Side-chain substitutions in an antibody Fv against a bacterial recombinase

How can an antibody cover a patch of leucines and aromatic rings while accommodating the hydroxyls and charges around it? Nonpolar groups gain from leaving water, whereas polar groups need replacement partners. That is the problem at this site on a bacterial resolvase/invertase-type recombinase catalytic domain-containing protein.

Target sequence: MNIGYARVSTSGQDLELQRQLLTQSGCARIFEEKISGAKMERPELMRLLDHLRPGDVVVVSRLDRLARSTIDLLSIAEQLNRLGAGLQSLSEPWLSFSEDDRTI

Starting Fv: VH: QVQLQESGPGLVAPSQSLSITCTVSGFSLTRYNVNWVRQPPGKGLEWLGMILYNGELYYNSALKSRLSISKDNSKSQVFLKMNSLHTDDTARYYCARLKFLAFDYWGQGTTVTVSS VL: DIVLTQSPASLSASVGETVTITCRASGNVRALLAWYQQKQGKSPQLLVYYADILADGVPSRFSGSGSGTQYSLKINSLQPDDFGSYYCQHLAESPLTFGGGTKLEIK

Modelled complex:
């Protein structure tokens, strides 16, 4: 199942565009966050991760929506690996992460 | 164990076409993306294009009119075709696997010389 | 197309020295940048991805850094096996271009 994640710091128009792209890619559900430029917890990302099942694919419009730092990327990738889930970026389609790609 | 191996013609005349086969093992072409890269003698790496696990294609814009990439998933083979060869196309041609954020495995490469 | 400019194009150094190679992008590559080592006559091998993550089996004397349009590869305490060519590559948009390379030679 494709599950979308959208994130912006300030603009609702950017969030709507992300939502449209994720819906067009076939995401069955979309989790959304609006966070300021400050370092923030990500409650909707945590909810998304709690709902994942083996074989699900997390879809983002750009990879930097999900991972702001190496630590974030490694933590999220480890959780996806443990859950048997993949990751896809719509703006970088060649970047993919399936259960077979979990060597981070 | 992941392996990629290129097989090509060696010597090709100008204006003719080049065909190279990348045979992969240890992974499925339905799960991974494969890239083509070339390196002229004594020069740097030039990305040529890629075929994604789902068959989507991307090409170097400077070469797009002459390139064709395809694959046969059941045979674990990726194909590179380049038309209208020049002597400047003399290079070592590599295929490489894209895993998430980088090319983690490369073939040994095959040298193609374009000469009359 | 995003152009990657590596500096220096060539570099001579001694075993035990520390060297830094830079890669500058003509546009923001958002840390989607990898570094490869190519020893003479061999295929490239992955060193670093996502700007600063070491690939499995790469010695900790290698490190990557950078963001936006400016990235660096640092090699501490050079070993004889480190001489060869180094390439950066971005994966932020198609084409997935490489830098021009840096040849690291023994002094």
């Amino acid at each position: 199942m494709n599950i979308g994640y959208a994130r912006v710091s300030t603009s609702g128009q950017d969030l709507e565009l992300q939502r449209q792209l994720l819906t067009q890619s076939g995401c069955a559900r979309i989790f959304e966050e609006k966070i300021s430029g400050a370092k923030m917890e990500r409650p909707e990302l945590m909810r998304l991760l709690d709902h994942l099942r083996p074989g699900d694919v997390v879809v983002v419009s750009r990879l930097d929506r999900l991972a702001r730092s190496t630590i974030d990327l490694l933590s999220i990738a480890e959780q996806l690996n443990r859950l048997g889930a993949g990751l896809q970026s719509l703006s970088e389609p060649w970047l993919s992460f399936s259960e077979d790609d979990r060597t981070i | 164990q992941v392996q990629l191996q290129e097989s090509g013609p060696g010597l090709v005349a100008p204006s003719q076409s080049l065909s190279i086969t990348c045979t992969v093992s240890g992974f499925s072409l339905t799960r991974y993306n494969v890239n083509w890269v070339r390196q002229p003698p004594g020069k740097g790496l030039e990305w040529l294009g890629m075929i994604l696990y789902n068959g989507e294609l991307y090409y170097n814009s400077a070469l797009k009119s002459r390139l064709s990439i395809s694959k046969d998933n059941s045979k674990s083979q990726v194909f590179l075709k380049m038309n209208s060869l020049h002597t400047d196309d003399t290079a070592r041609y590599y295929c490489a696997r894209l895993k998430f954020l980088a090319f983690d495995y490369w073939g040994q490469g095959t040298t193609v010389t374009v000469s009359s | 197309d995003i152009v990657l400019t590596q500096s220096p194009a060539s570099l001579s150094a001694s075993v035990g020295e520390t060297v830094t190679i830079t890669c500058r992008a003509s546009g923001n590559v958002r840390a989607l940048l990898a570094w490869y080592q190519q020893k003479q006559g061999k295929s490239p091998q992955l060193l670093v991805y996502y700007a600063d993550i070491l690939a499995d089996g790469v010695p900790s004397r290698f490190s990557g850094s950078g963001s936006g349009t400016q990235y660096s590869l640092k090699i501490n305490s050079l070993q004889p096996d480190d001489f060869g060519s180094y390439y950066c590559q971005h994966l932020a948009e198609s084409p997935l271009t490489f830098g021009g390379g840096t040849k690291l030679e023994i002094k």

Numbering is sequential along each chain, and binder residues are marked VH or VL. All structures and binding outcomes here are computed, not measured. Each mutant is made from, and compared with, the best design so far, called the incumbent.

VL L96, in CDR-L3, rests against target W94. What does VL L96G do?

Result: The modelled interface deteriorates, and leucine stays. Glycine makes no lasting contact, although VH F100 gains target A77. Removing the side chain probably leaves part of the tryptophan uncovered.

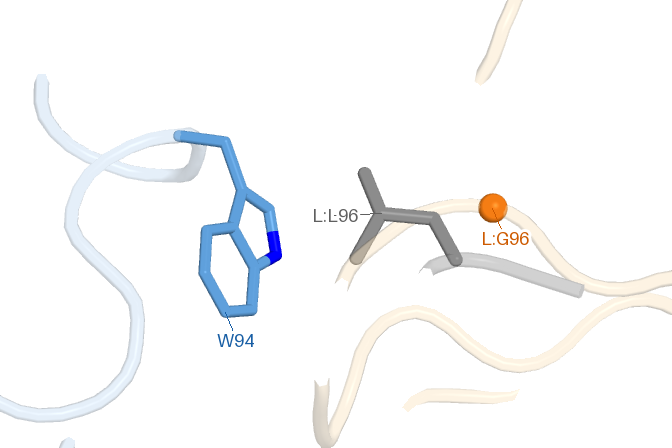
VL L96G beside target W94, with the old side chain gray, the new residue orange and the target blue. In every panel, a dashed line is a polar contact in that particular model; the description keeps to bonds found in a majority of the models.

VH Y53 grazes target Q88, VH Y58 lies against target W94, and VH L101 meets target L95. How does VH Y53L + Y58W + L101I fare?

Result: It underperforms in silico and is dropped. VH L53 brushes target S96, VH W58 covers target P93 and W94, and VH I101 keeps target L95. However, VH F100 loses target L87 and VL S94 loses target W94, so the new shapes may disturb neighbouring packing.

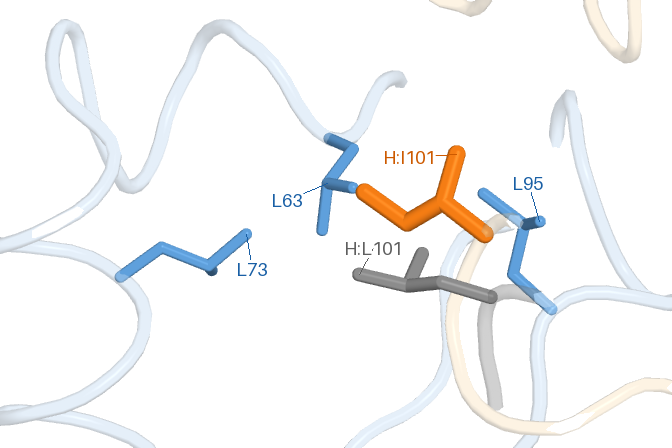
VH L101I with target L63, L73 and L95.

VH R31, in CDR-H1, lies against target D100 and forms a salt bridge with it. What follows from VH R31I?

Result: The modelled interface improves, and this mutant becomes the incumbent. Isoleucine contacts target D100 and D101, VH K99 gains a hydrogen bond to the target T103 backbone, and VH F100 reaches target A77. Exposed salt bridges often contribute little, and a shorter side chain may let the loops settle better.

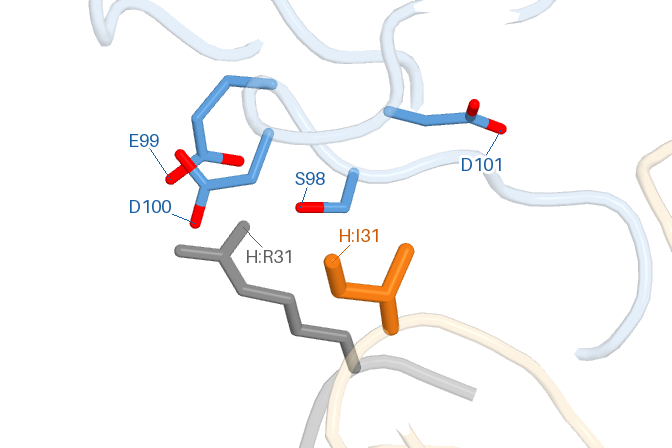
VH R31I with target S98, E99, D100 and D101.

VL L32 touches target E92 and L95, while VL Y50 lies on target T70 and L73. How does VL L32M + Y50F compare?

Result: It is inferior by the score and is discarded. Both positions keep their partners, and methionine adds target L63. The contacts do not explain the decline.

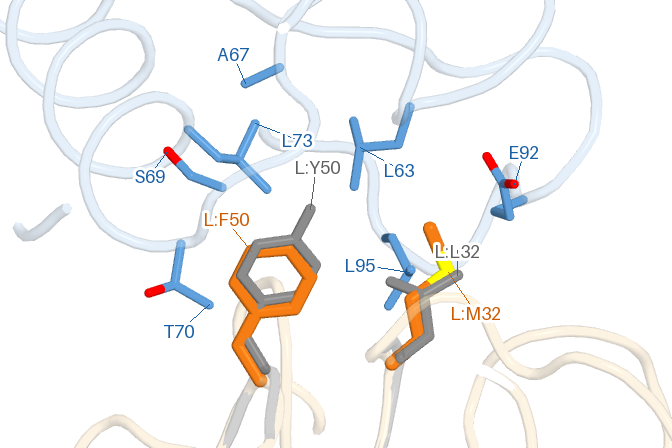
VL L32M + Y50F with target L63, T70, L73, E92 and L95.

In CDR-H3, VH K99 hydrogen-bonds to target T103 and touches I104, while VH F100 contacts target L73, A77, L87, L95 and F97. VL L32 meets target E92 and L95. What happens with VH K99G + VH F100G + VL L32K?

Result: The modelled interface deteriorates sharply, and the incumbent stands. The mutant cannot be placed reliably on the target. Lost nonpolar bulk, a floppier loop and a new charge near target L95 could all contribute.

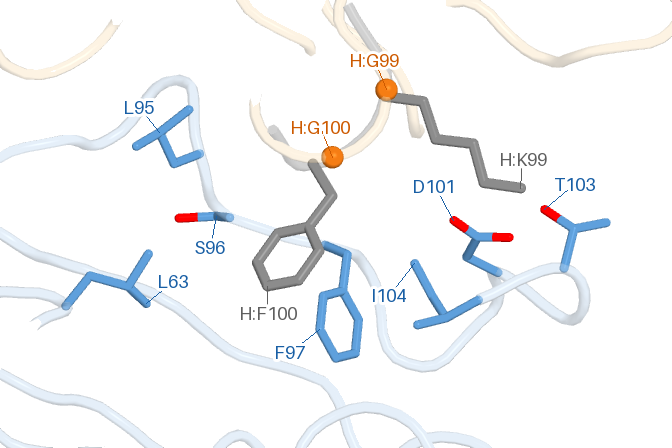
VH K99G + F100G laid onto the incumbent's pose, with target L95, F97, T103 and I104.

VH Y53 now has no stable partner, VL I53 touches target T70 and L74, and VL S94 skims target W94. What does VH Y53R + VL I53T + VL S94M give?

Result: It outperforms the incumbent in silico, and all three substitutions carry forward. Arginine hydrogen-bonds to target S96 and lies against S98, threonine keeps target L74, and methionine packs against target W94. VL Y49 and Y50 also gain target L74. The long arginine and methionine plausibly bridge gaps, but their separate contributions are unknown.

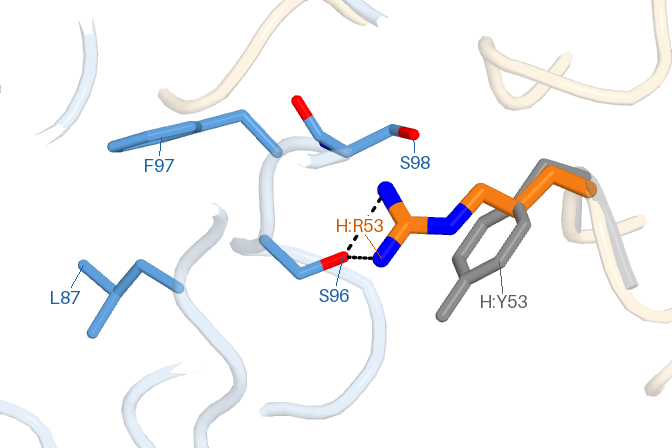
VH Y53R with target L87, S96, F97 and S98.

VL D52, in CDR-L2, hydrogen-bonds to target T70. What is the effect of VL D52S?

Result: The mutant is about level by the score and is not adopted. Serine has no persistent contact, which suggests that the hydrogen bond is worth little more than bonding to water.

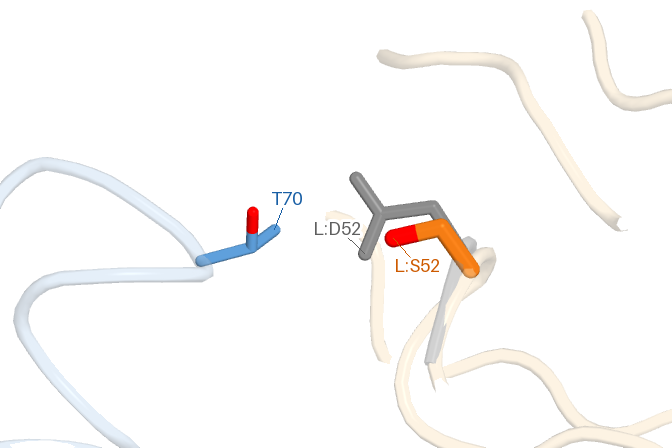
VL D52S beside target T70.

VL Y50 covers target T70, L73 and L74, and VL D52 still bonds to target T70. How does VL Y50S + D52V fare?

Result: This pair is superior by the score and forms the new incumbent. Serine touches target T70 and hydrogen-bonds to it through its own backbone, while valine meets target I71. VH F100 and L101 both gain target L74. Removing the ring may let this helix sit closer, with valine supplying a nonpolar partner, though neither substitution is tested alone.

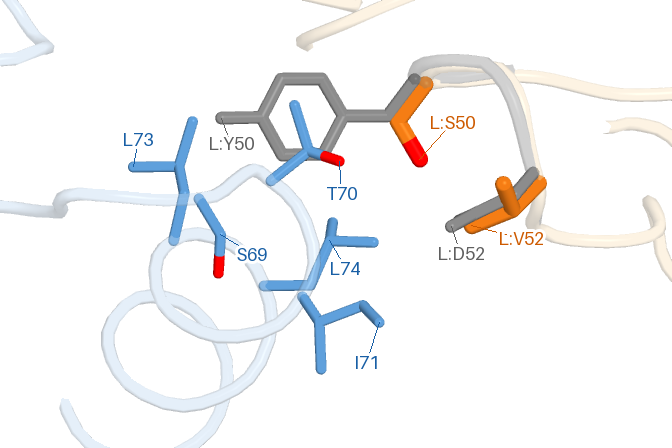
VL Y50S + D52V with target T70, I71, L73 and L74.

VL A31, in CDR-L1, only brushes target T70. What does VL A31N change?

Result: The modelled interface is about as good as before, and alanine stays. Asparagine rests against target T70, apparently with no net benefit.

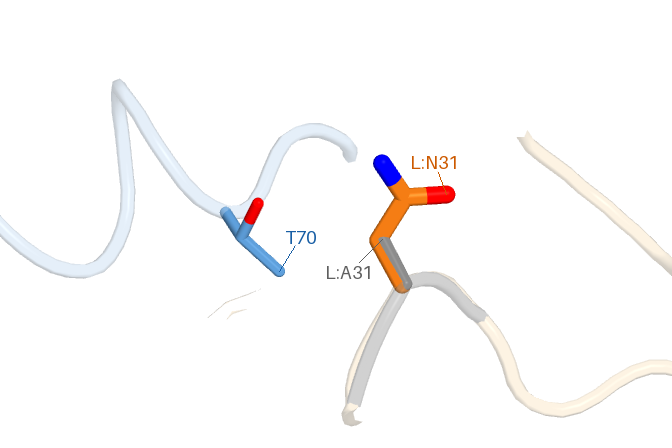
VL A31N beside target T70.

VH Y32 hydrogen-bonds to target D101 and T103. VH K99 bonds to the side chain and backbone of target T103 and touches I104. What comes of VH Y32N + K99A?

Result: It roughly matches the incumbent in silico and is not kept. Asparagine bonds to target D101, and alanine touches target T103. VH F100 gains target I104 but loses S96, and VH R53 loses its bond to target S96. The lost polar contacts seem dispensable, or else new packing offsets them.

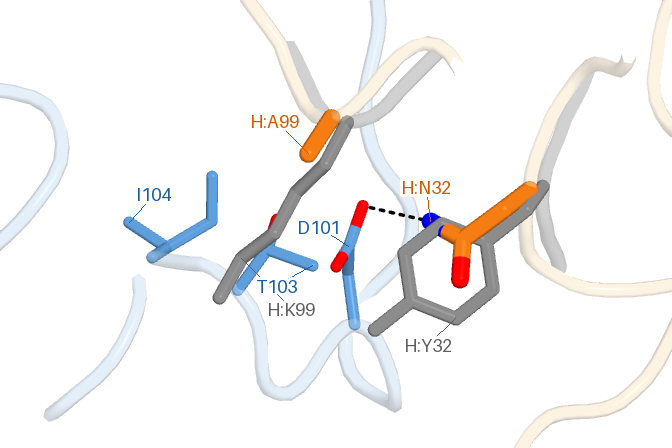
VH Y32N + K99A with target D101, T103 and I104.

VH F100 now sits among target L73, L74, A77, L87, L95, S96 and F97. VH Y32 bonds to target D101 and T103, and VL V52 touches target I71. How does VH Y32L + VH F100L + VL V52L compare?

Result: It is far inferior by the score and is dropped. VH L100 retains only target F97, VH L32 grazes target S96 and D101, and VL L52 keeps target I71. VH R53 loses target S96 and S98. Leucine probably cannot fill the ring's space, although the other substitutions may share the cost.

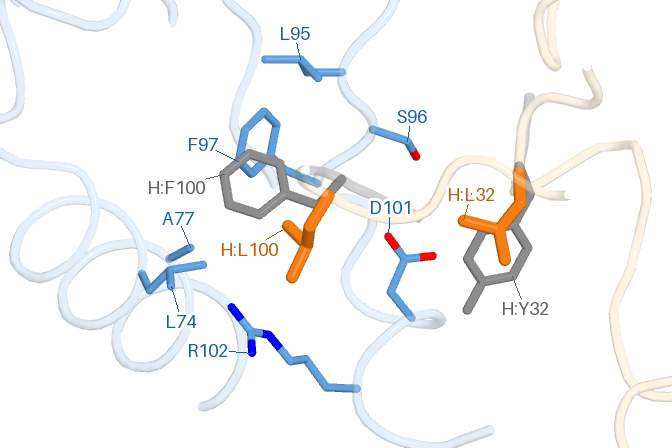
VH Y32L + F100L with target L74, A77, L95, F97 and D101.

VH I31 rests on target D100 and D101. VL L91 touches target L95 and uses its backbone to hydrogen-bond to target W94. What happens with VH I31Q + VL L91K?

Result: The mutant underperforms in silico, so neither substitution stays. Glutamine bonds to target D100 and lysine preserves the leucine's contacts, but VL L96 loses target W94 and VH K99 loses a bond to target T103. Placing a charge beside nonpolar target L95 is one plausible cost.

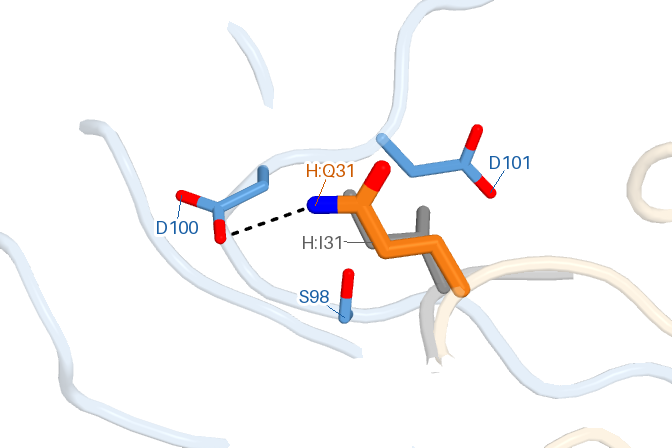
VH I31Q with target S98, D100 and D101.

VH M50 and L98 both press on target W94, while VL L91 contacts target W94 and L95. What does VH M50L + VH L98I + VL L91W do?

Result: The modelled interface deteriorates greatly, and the incumbent remains. Neither new VH residue holds a contact. VL W91 keeps the leucine's interactions and VH Y58 gains target W94, but VH N33 loses its bond to that residue's backbone. The pocket around target W94 seems to depend on shape as well as hydrophobicity.

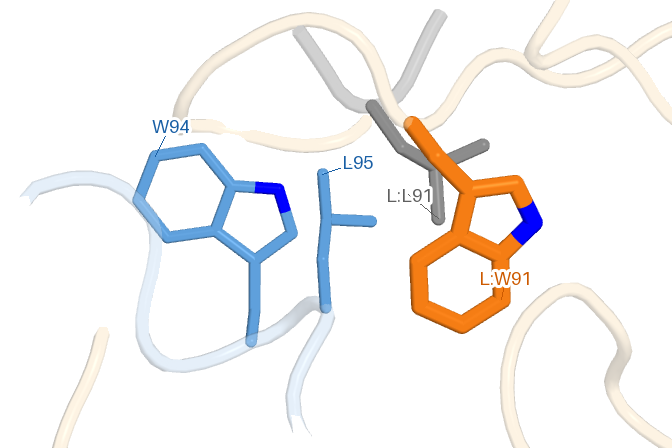
VL L91W with target W94 and L95.

VH N33 hydrogen-bonds to the backbone of target W94, VH M50 packs against that residue, and framework VL Y49 touches target L74. What follows from VH N33R + VH M50Y + VL Y49F?

Result: It underperforms heavily in silico and is discarded. Arginine merely skims target P93, W94 and S96, while both new aromatics keep the old partners. The pose shifts, costing VH I31 its contacts and VH Y32 its bond to target D101. Extra bulk near the tryptophan may displace the Fv.

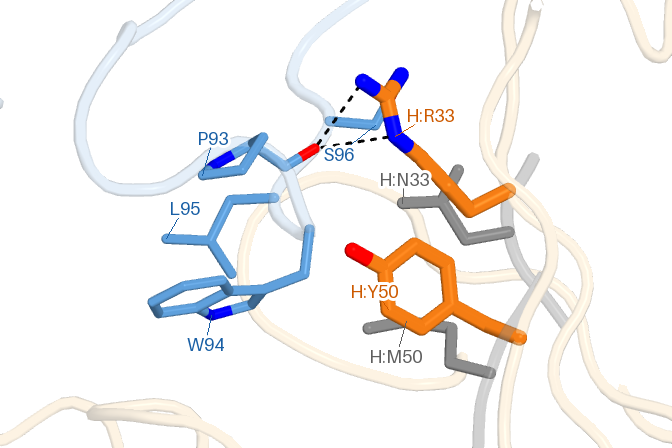
VH N33R + M50Y with target P93, W94, L95 and S96.

VH R53 bonds to target S96 and lies on F97 and S98, VH Y58 grazes target P93 and W94, and VH L101 touches target L74 and L95. How does VH R53I + Y58E + L101Y fare?

Result: By the score it is far inferior, and it is set aside. No dependable binding arrangement emerges. Crowding by tyrosine, a lost hydrogen bond and an acid near nonpolar surface are all possible causes.

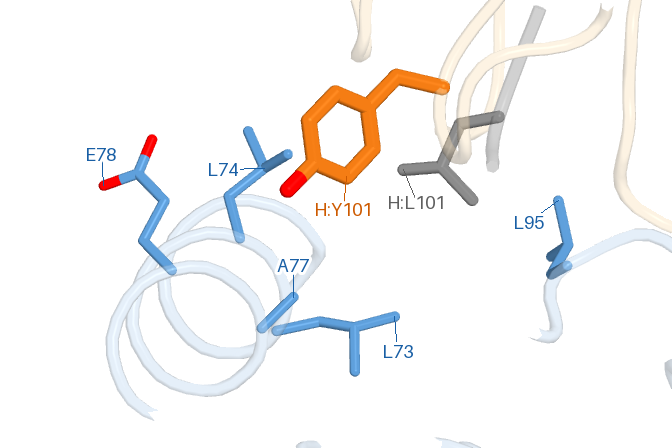
VH L101Y with target L73, L74, A77, E78 and L95.

VH F100 spans the target's helix at L73, L74 and A77, its strand at L87 and its loop from L95 to F97. What is the effect of VH F100P?

Result: The modelled interface deteriorates severely, and phenylalanine stays. Proline reaches only target L95 and F97. VH L101 gains target I104, but VH Y32 and R53 lose hydrogen bonds. This substitution isolates the position's importance, probably through both lost packing and a constrained backbone.

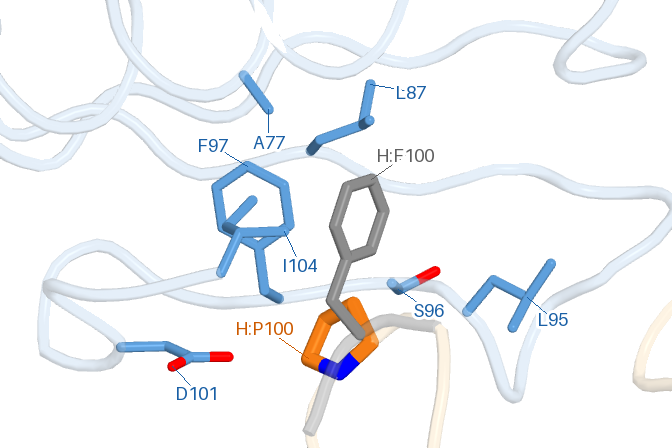
VH F100P with target A77, L87, L95 and F97.

VH I31 touches target D100 and D101, and VH F100 occupies that same largely nonpolar hollow. What does VH I31Y + F100Y give?

Result: It underperforms by a wide margin in silico and is rejected. VH Y31 only brushes the target. VH Y100 contacts target L74 and F97 and hydrogen-bonds to target N81, E99 and the S96 backbone, but gives up target L73, A77, L87 and L95. The hydroxyl may draw the ring toward polar partners, though VH I31Y could also contribute.

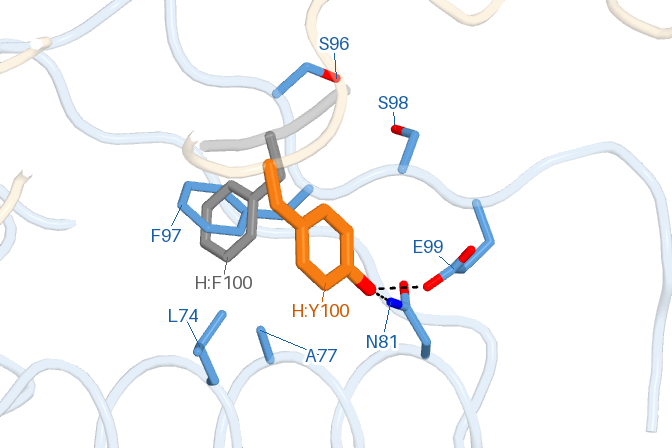
VH F100Y with target L74, N81, S96, F97 and E99.

VH Y32 lies against target D101 and hydrogen-bonds to it and to target T103. What happens with VH Y32M?

Result: The two designs are comparable by the score, and tyrosine stays. Methionine makes only glancing contact with those residues, VH I31 trades target D100 for S98, and VH F100 loses target S96. The tyrosine's bonds appear to add little.

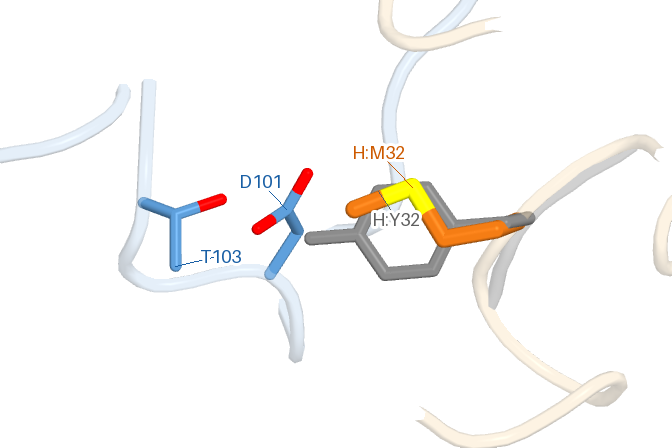
VH Y32M with target D101 and T103.

The best design overall carries VH R31I + Y53R and VL Y50S + D52V + I53T + S94M. It is far superior to the start by the score, and its interface is predicted with confidence.

Final Fv: VH: QVQLQESGPGLVAPSQSLSITCTVSGFSLTIYNVNWVRQPPGKGLEWLGMILRNGELYYNSALKSRLSISKDNSKSQVFLKMNSLHTDDTARYYCARLKFLAFDYWGQGTTVTVSS VL: DIVLTQSPASLSASVGETVTITCRASGNVRALLAWYQQKQGKSPQLLVYSAVTLADGVPSRFSGSGSGTQYSLKINSLQPDDFGSYYCQHLAEMPLTFGGGTKLEIK

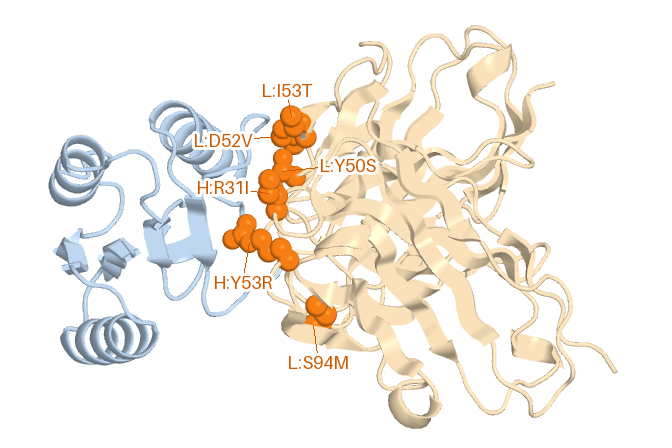
The final complex, with the target pale blue, the binder pale orange and side chains that differ from the start as orange spheres.

What does this target want from a binder? The predictions favor phenylalanine at VH 100, in the hollow lined by target L73, L74, A77, L87, L95 and F97, with VH L101 alongside. Around target W94 they favor a fitted nonpolar enclosure of VH M50, L52 and L98 and VL M94 and L96, with hydrogen bonds from VH N33 and the VL L91 backbone. Compact VL S50, V52 and T53 suit the target helix, while isoleucine at VH 31 and a long hydrogen-bond donor at VH 53 suit the target loop. Hydrogen bonds from VH 32, VH 99 and VL 52 appear optional.

The predictions argue against glycine at VL 96 and proline at VH 100. With less certainty, because the substitutions come in groups, they also disfavor other smaller or hydroxyl-bearing residues at VH 100, extra bulk at VH 33, VH 50 and VH 101, and new charges beside target W94 and L95.